Student: The target is the protein-export protein SecB from Liberibacter: MEKKQKQAFTILNQYIKDFSFESPNAPHCFFDIQNQQPTIKINVQVNANTISGADFDVILSFDIEAKNNDKVIFRLELAYSGILRILDCPQEHISQILFVECPQLLFPFVRQIISNTIRDGGFPPLVIDTIDFLKLFQQEKSLIKNKEGLMK
The starting design is an 89-residue minibinder: QEEEEEEEEELLAEFFARFKEALKKARENDGAVSLQMQAEFVRNPKDKDGNKPELRRISYSVEYKGKVEELEIERVNDKGKRVKVVPFQ

Predicted structure:
Amino acid sequence: MEKKQKQAFTILNQYIKDFSFESPNAPHCFFDIQNQQPTIKINVQVNANTISGADFDVILSFDIEAKNNDKVIFRLELAYSGILRILDCPQEHISQILFVECPQLLFPFVRQIISNTIRDGGFPPLVIDTIDFLKLFQQEKSLIKNKEGLMK
Amino acid sequence: QEEEEEEEEELLAEFFARFKEALKKARENDGAVSLQMQAEFVRNPKDKDGNKPELRRISYSVEYKGKVEELEIERVNDKGKRVKVVPFQ
Repeated sequence: MEKKQKQAFTILNQYIKDFSFESPNAPHCFFDIQNQQPTIKINVQVNANTISGADFDVILSFDIEAKNNDKVIFRLELAYSGILRILDCPQEHISQILFVECPQLLFPFVRQIISNTIRDGGFPPLVIDTIDFLKLFQQEKSLIKNKEGLMK
Repeated sequence: QEEEEEEEEELLAEFFARFKEALKKARENDGAVSLQMQAEFVRNPKDKDGNKPELRRISYSVEYKGKVEELEIERVNDKGKRVKVVPFQ
């Protein structure tokens, strides 16, 4: 039976909690990029903290570092937060809301901030591909890989 | 390869059962819980698919009543997976 599920949570507010961008070896790093594309390391973090009963602070954080041969090209840190109210939700689904549904809603804003900031830093914009937070959460991994839709 | 994915899924399921239990206990007792999921991606232009970031590590942690439990999975090319569970402190 398919039943349209009403949204079990409301985002009460969203905001930049922490943000930094550094290019410590500029302007010389721009020549390094022309000669060799940097290695990009991306740390993505979702933190969910209780505020009160039904309210959570969900923080989607990125730490992005671009390096060539151990020299930092740029480093970007962004913590982007949503204050969430979850009502009428089965206990078993709350962690999925916190780690999948909420980050999915916040991610487009974060992706645009990251891309714009790197471009303003004088580098080609880094467009981070859509992150599949469900796969990162891993509770649906076996169902996704073994679904019969992959059979043929 | 399939065997490694099944072991990973079992460890994840066990960890998330305790994770959900901590969340439930916190809500029932008006307690605080902190939850974390972290992933590290690396885009190396020298790799076969050099324009696409590859997942290298993922970890999960929960803190409840000052005790922390963490599950970490490191993906290594051609070497298999390493899984570590950090006991509560």
How does it sit?

Tutor: The structures and binding changes are all computed, and none is confirmed by measurement. The binder's first strand, V33 to R43, pairs backbone to backbone with target residues I40 to T50. Its first helix lies against target Q91, I94, S95 and F99, and its second strand covers target L136. Each variant is compared with the parent, the best design so far.

Student: K to A at position 24 and L to I at position 55: gain, loss, or wash?

Tutor: A predicted loss. Helix residue 24 still touches target Q91, but second-strand residue 55 leaves target L136 and only grazes L143. Branching nearer the backbone may spoil that fit.

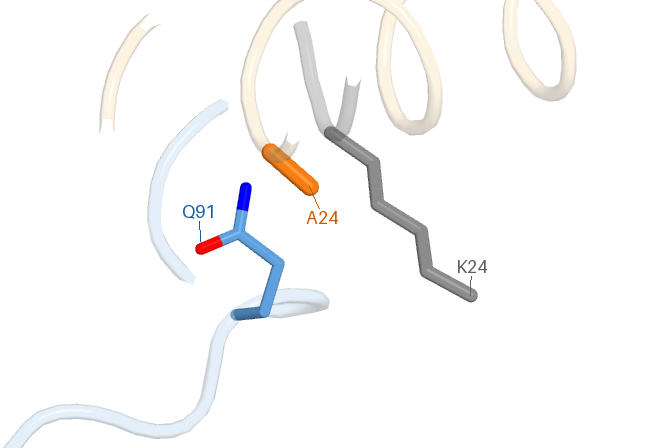
K to A at position 24 beside target Q91, with the old side chain gray, the new one orange and target residues blue. Only one of the repeated predictions is pictured each time, with dashes for its possible hydrogen bonds; the text follows the consensus of the predictions, so the two can differ.

Student: How do E to D at position 5, F to Q at position 16 and I to Q at position 58 affect complex formation?

Tutor: It is predicted to be strongly disfavoured, with no reliable docking. E5 has no steady contact, but the parent's F16 and I58 cover target F137 and L136, hydrophobic partners that probably suit polar glutamine poorly.

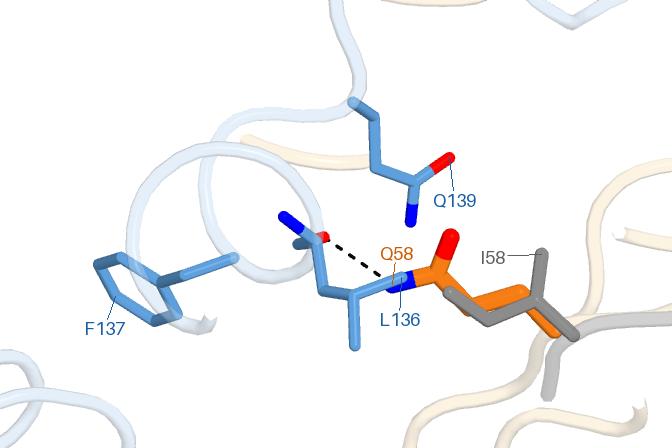
I to Q at position 58, with target L136, F137 and Q139.

Student: Will E to Q at position 8, V to I at position 33 and E to N at position 40 bind worse?

Tutor: Yes, worse, by prediction. Position 8 stays off the interface, and I33 adds packing on target T50. N40 hydrogen-bonds to target N43 but gives up the salt bridge to target K41, a plausible cost.

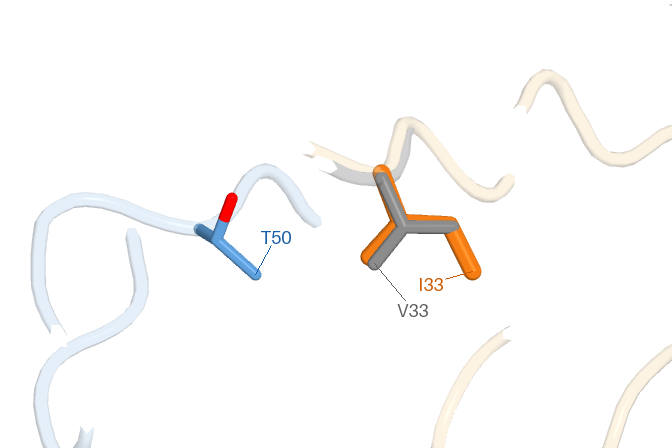
V to I at position 33, with target T50.

Student: What is the impact of A to T at position 39 and P to V at position 53?

Tutor: Predicted binding strength drops sharply, and no dependable complex emerges. Loop residue P53 only brushes target I42, whereas A39 pairs with target V44 and nestles against L136, where threonine may lack room.

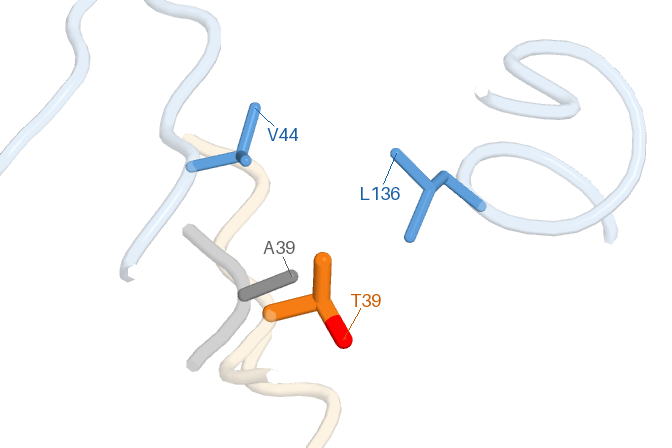
A to T at position 39, with target V44 and L136.

Student: Gain, loss, or neutral for E to R at position 9, K to N at position 20 and Q to T at position 36?

Tutor: Neutral, as modelled. On the helix, R9 reaches target L143 and N20 hydrogen-bonds to target S95. T36 loses a hydrogen bond to target Q45 but keeps the one to N47.

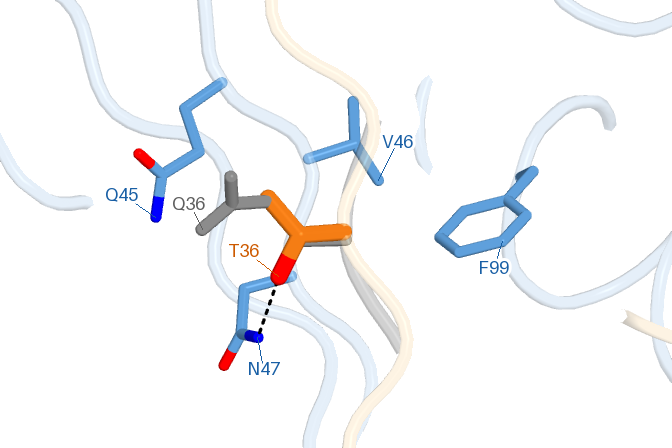
Q to T at position 36, with target Q45, V46, N47 and F99.

Student: What do F to M at position 16, A to S at position 32 and I to F at position 58 do to the complex's strength?

Tutor: Nothing notable is predicted. M16 loosens from target F137, while F58 keeps target L136 and adds Q139 and L143, perhaps compensating. Loop residue 32 skims target T50 either way.

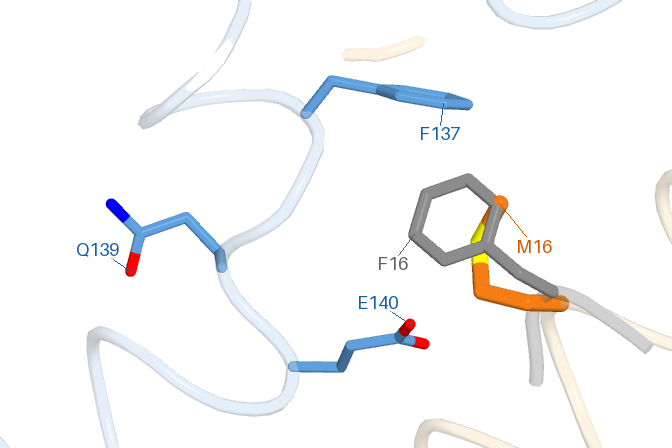
F to M at position 16, with target F137, Q139 and E140.

Student: Quick check on L to F at position 55, Y to F at position 60 and R to K at position 75?

Tutor: A computed loss. F55 still meets target L136, and position 75 has no steady contact. The likeliest cost is Y60's hydroxyl, whose hydrogen bond to the target L136 backbone phenylalanine cannot make.

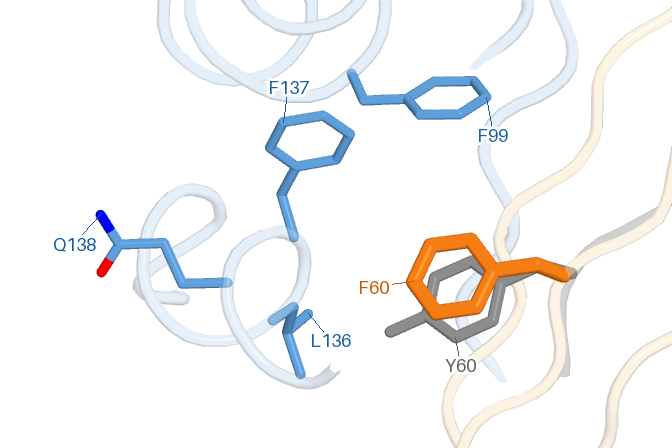
Y to F at position 60, with target F99, L136, F137 and Q138.

Student: Do V to L at position 33 and L to K at position 35 favour complex formation?

Tutor: It is predicted to be heavily disfavoured, with no trustworthy placement. Both belong to the pairing strand, V33 opposite target T50 and L35 against target A48 and F99. Burying lysine's charge there is probably costly.

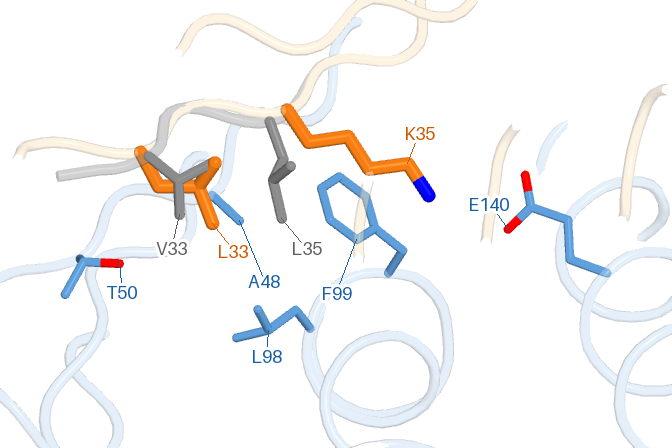
L to K at position 35 and V to L at position 33, with target A48, T50, L98, F99 and E140.

Student: Is binding worse with L to F at position 23 and I to W at position 58?

Tutor: Yes, it is expected to be. F23 keeps target F56 but trades I94 for L98, and W58 loses target L136. Since phenylalanine at 58 holds that contact, tryptophan may simply be too large.

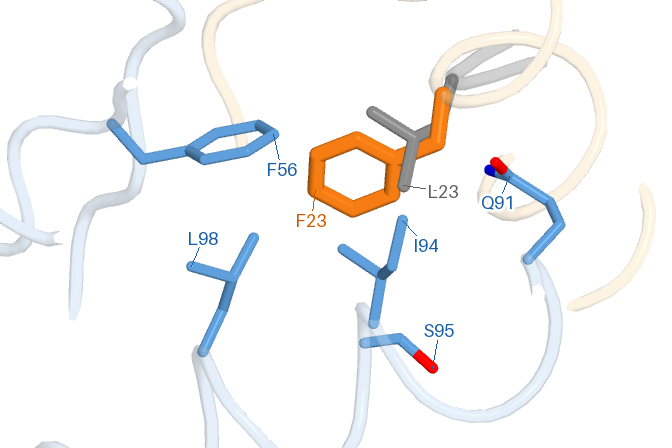
L to F at position 23, with target F56, Q91, I94, S95 and L98.

Student: How does binding strength respond to F to L at position 16 and A to L at position 39?

Tutor: It decreases in the prediction. L16 loses target F137. L39 still touches target L136, but binder M37, I58 and Y60 all lose it, as though the larger side chain props the surfaces apart.

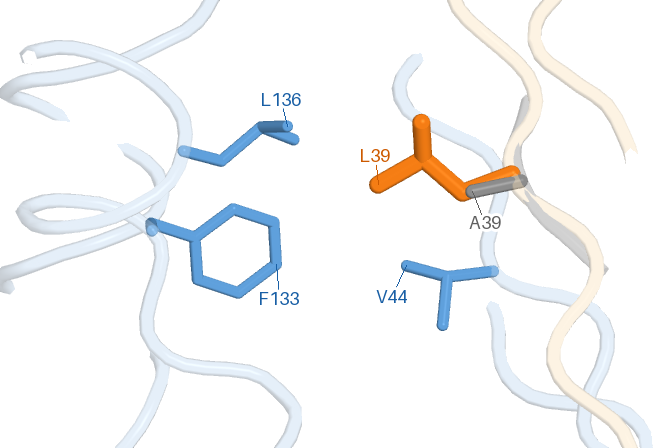
A to L at position 39, with target V44, F133 and L136.

Student: How would you label S to T at position 34 with P to F at position 53?

Tutor: A predicted gain, making this the new parent. T34 preserves the hydrogen bond to target N49, and threonine suits a strand. F53 lies against target I40 and I42, hydrophobic surface that proline hardly reaches. Binder V42 also gains target K41, and binder N44 hydrogen-bonds to target T39. The ring looks important, though neither mutation appears alone.

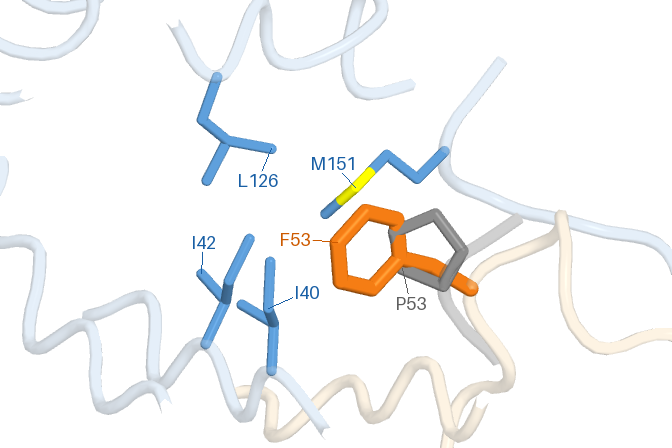
P to F at position 53, with target I40, I42, L126 and M151.

Student: What do E to Y at position 5 and P to F at position 45 do to the complex?

Tutor: Little, in predicted strength. Y5 picks up target K141, while loop residue F45 keeps target Q37 but exchanges P38 and T39 for Q36. Binder N44 loses its hydrogen bond, so the changes may cancel.

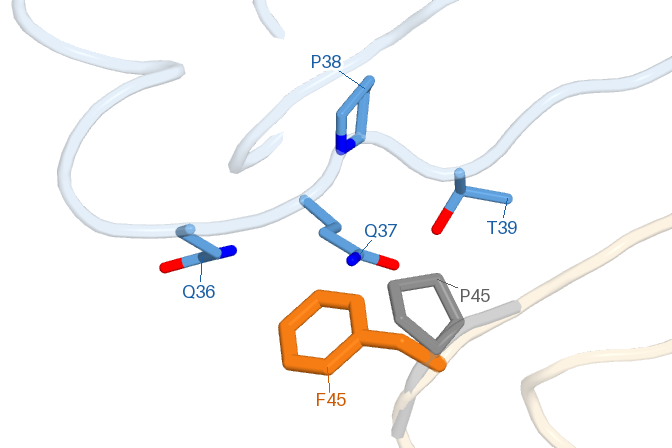
P to F at position 45, with target Q36, Q37, P38 and T39.

Student: K to N at position 20, F to Y at position 41 and V to I at position 42: gain, loss, or wash?

Tutor: A computed wash. N20 again hydrogen-bonds to target S95, and the conservative strand mutations preserve their contacts, Y41 with target I42 and V44, and binder I42 with target K41.

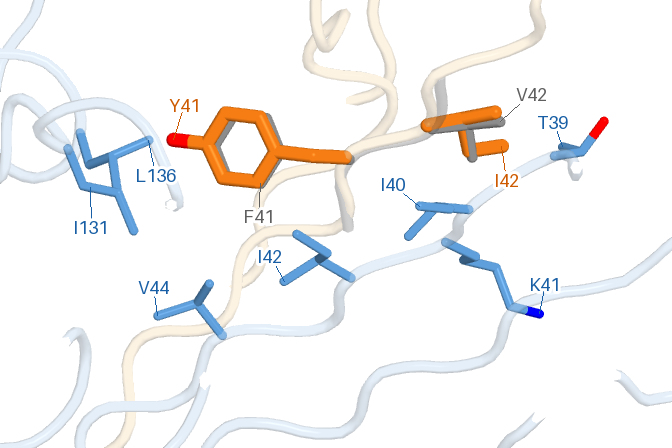
F to Y at position 41 and V to I at position 42, with target T39, I40, K41, I42, V44, I131 and L136.

Student: What happens to complex formation with Q to N at position 36, L to A at position 55 and Y to E at position 60?

Tutor: It is predicted to be strongly disfavoured, and the binder shifts. N36 still hydrogen-bonds to target Q45, and L55 has no steady contact to lose in this parent. E60 loses the bond to the target L136 backbone, and binder F19 slips off target F99. Replacing a ring with a charge beside hydrophobic surface is a likely cause.

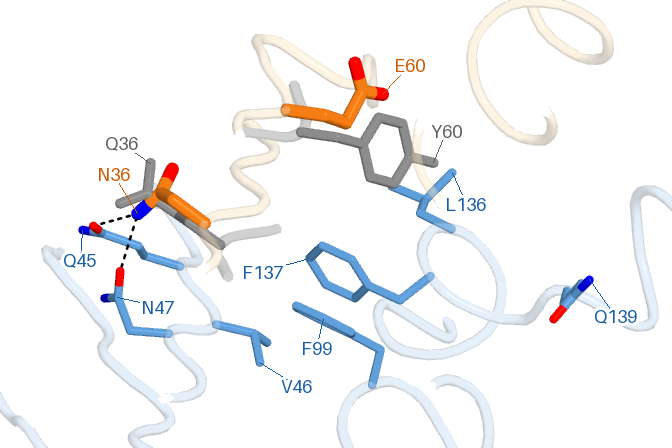
Q to N at position 36 and Y to E at position 60, with target Q45, V46, N47, F99, L136, F137 and Q139.

Student: Will Q to W at position 36 and R to Q at position 43 bind worse?

Tutor: Yes, far worse in the model. W36 rests on target Q45 and N47 without hydrogen bonding, so this polar patch may prefer a smaller polar partner. Q43 stays paired with target I40, but neighbouring binder N44 and P45 lose target T39 and Q37, so either mutation could be responsible.

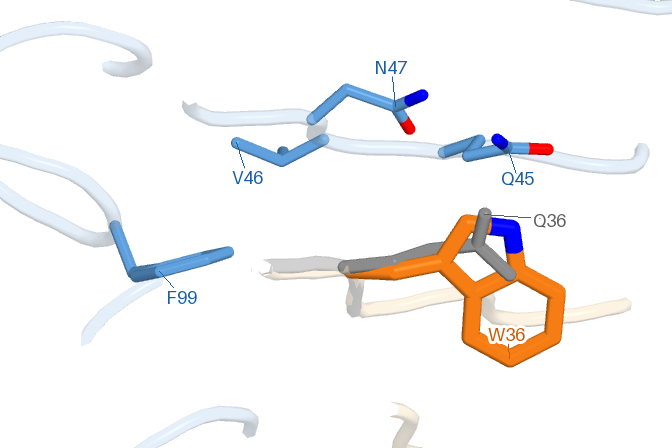
Q to W at position 36, with target Q45, V46, N47 and F99.

Student: What is the impact of F to V at position 19, K to L at position 46 and E to W at position 54?

Tutor: Predicted binding strength decreases. Valine at 19 seems too short to reach target F99, and binder R27 loses target I94. Loop residue 46 has little contact to lose, and W54's new contacts with target E148 and G149 apparently cannot compensate.

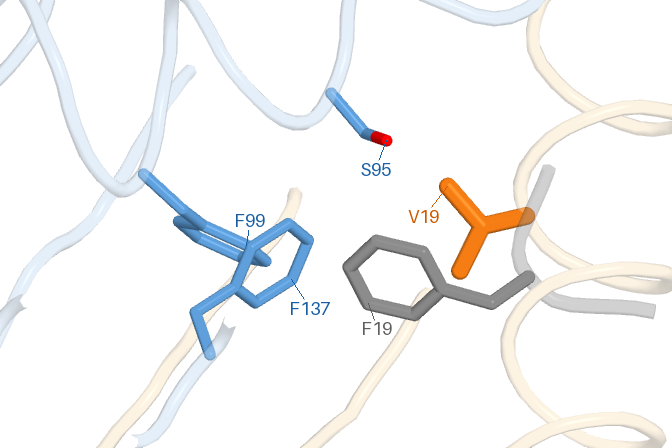
F to V at position 19, with target S95, F99 and F137.

Student: Gain, loss, or neutral for V to I at position 33, K to E at position 52 and R to M at position 75?

Tutor: A predicted gain, and all three carry forward. The contacts don't explain it: I33 keeps its backbone bonds to target T50 but loses packing there, E52 has no steady contact, and M75 loosens from target K147. Elsewhere, binder Q38 regains target Q45.

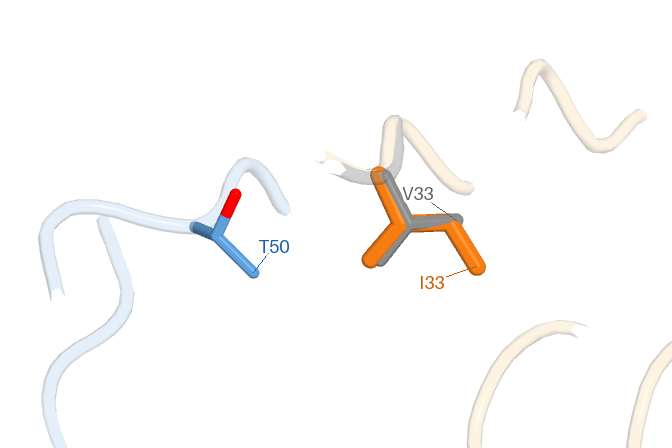
V to I at position 33, with target T50.

Student: Which design is best overall, and what does this target want?

Tutor: That last variant, predicted to bind far better than the start, with a confidently modelled interface. It carries I33, T34, E52, F53 and M75: QEEEEEEEEELLAEFFARFKEALKKARENDGAITLQMQAEFVRNPKDKDGNEFELRRISYSVEYKGKVEELEIEMVNDKGKRVKVVPFQ

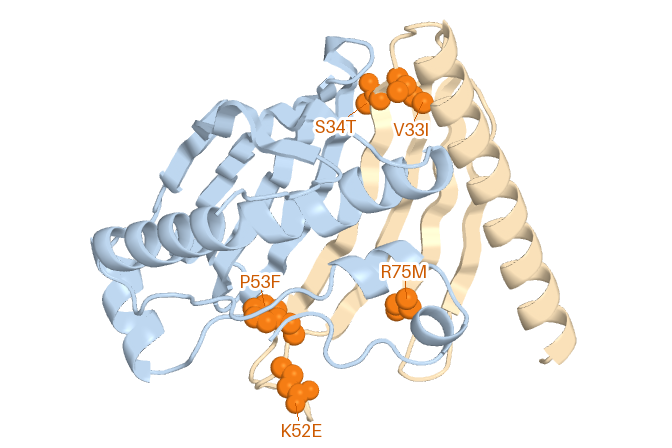
The whole final complex, with the target pale blue, the binder pale orange and side chains that differ from the start as orange spheres.

The predictions favour a binder strand paired along target I40 to T50, with hydrophobic L35 and M37 against target F99, small A39 opposite target V44, and polar residues at 34 and 36 facing target N49, Q45 and N47. Around it they favour binder F19 on target F99, L23 on target F56 and I94, F53 over target I40 and I42, isoleucine or phenylalanine at 58 on target L136, and Y60 bonded to that residue's backbone. Because mutations come in groups, these preferences are inferences, as are the things to avoid: charge at 35 or 60, glutamine at 16 or 58, extra bulk at 39, tryptophan at 36 or 58, and a short side chain at 19.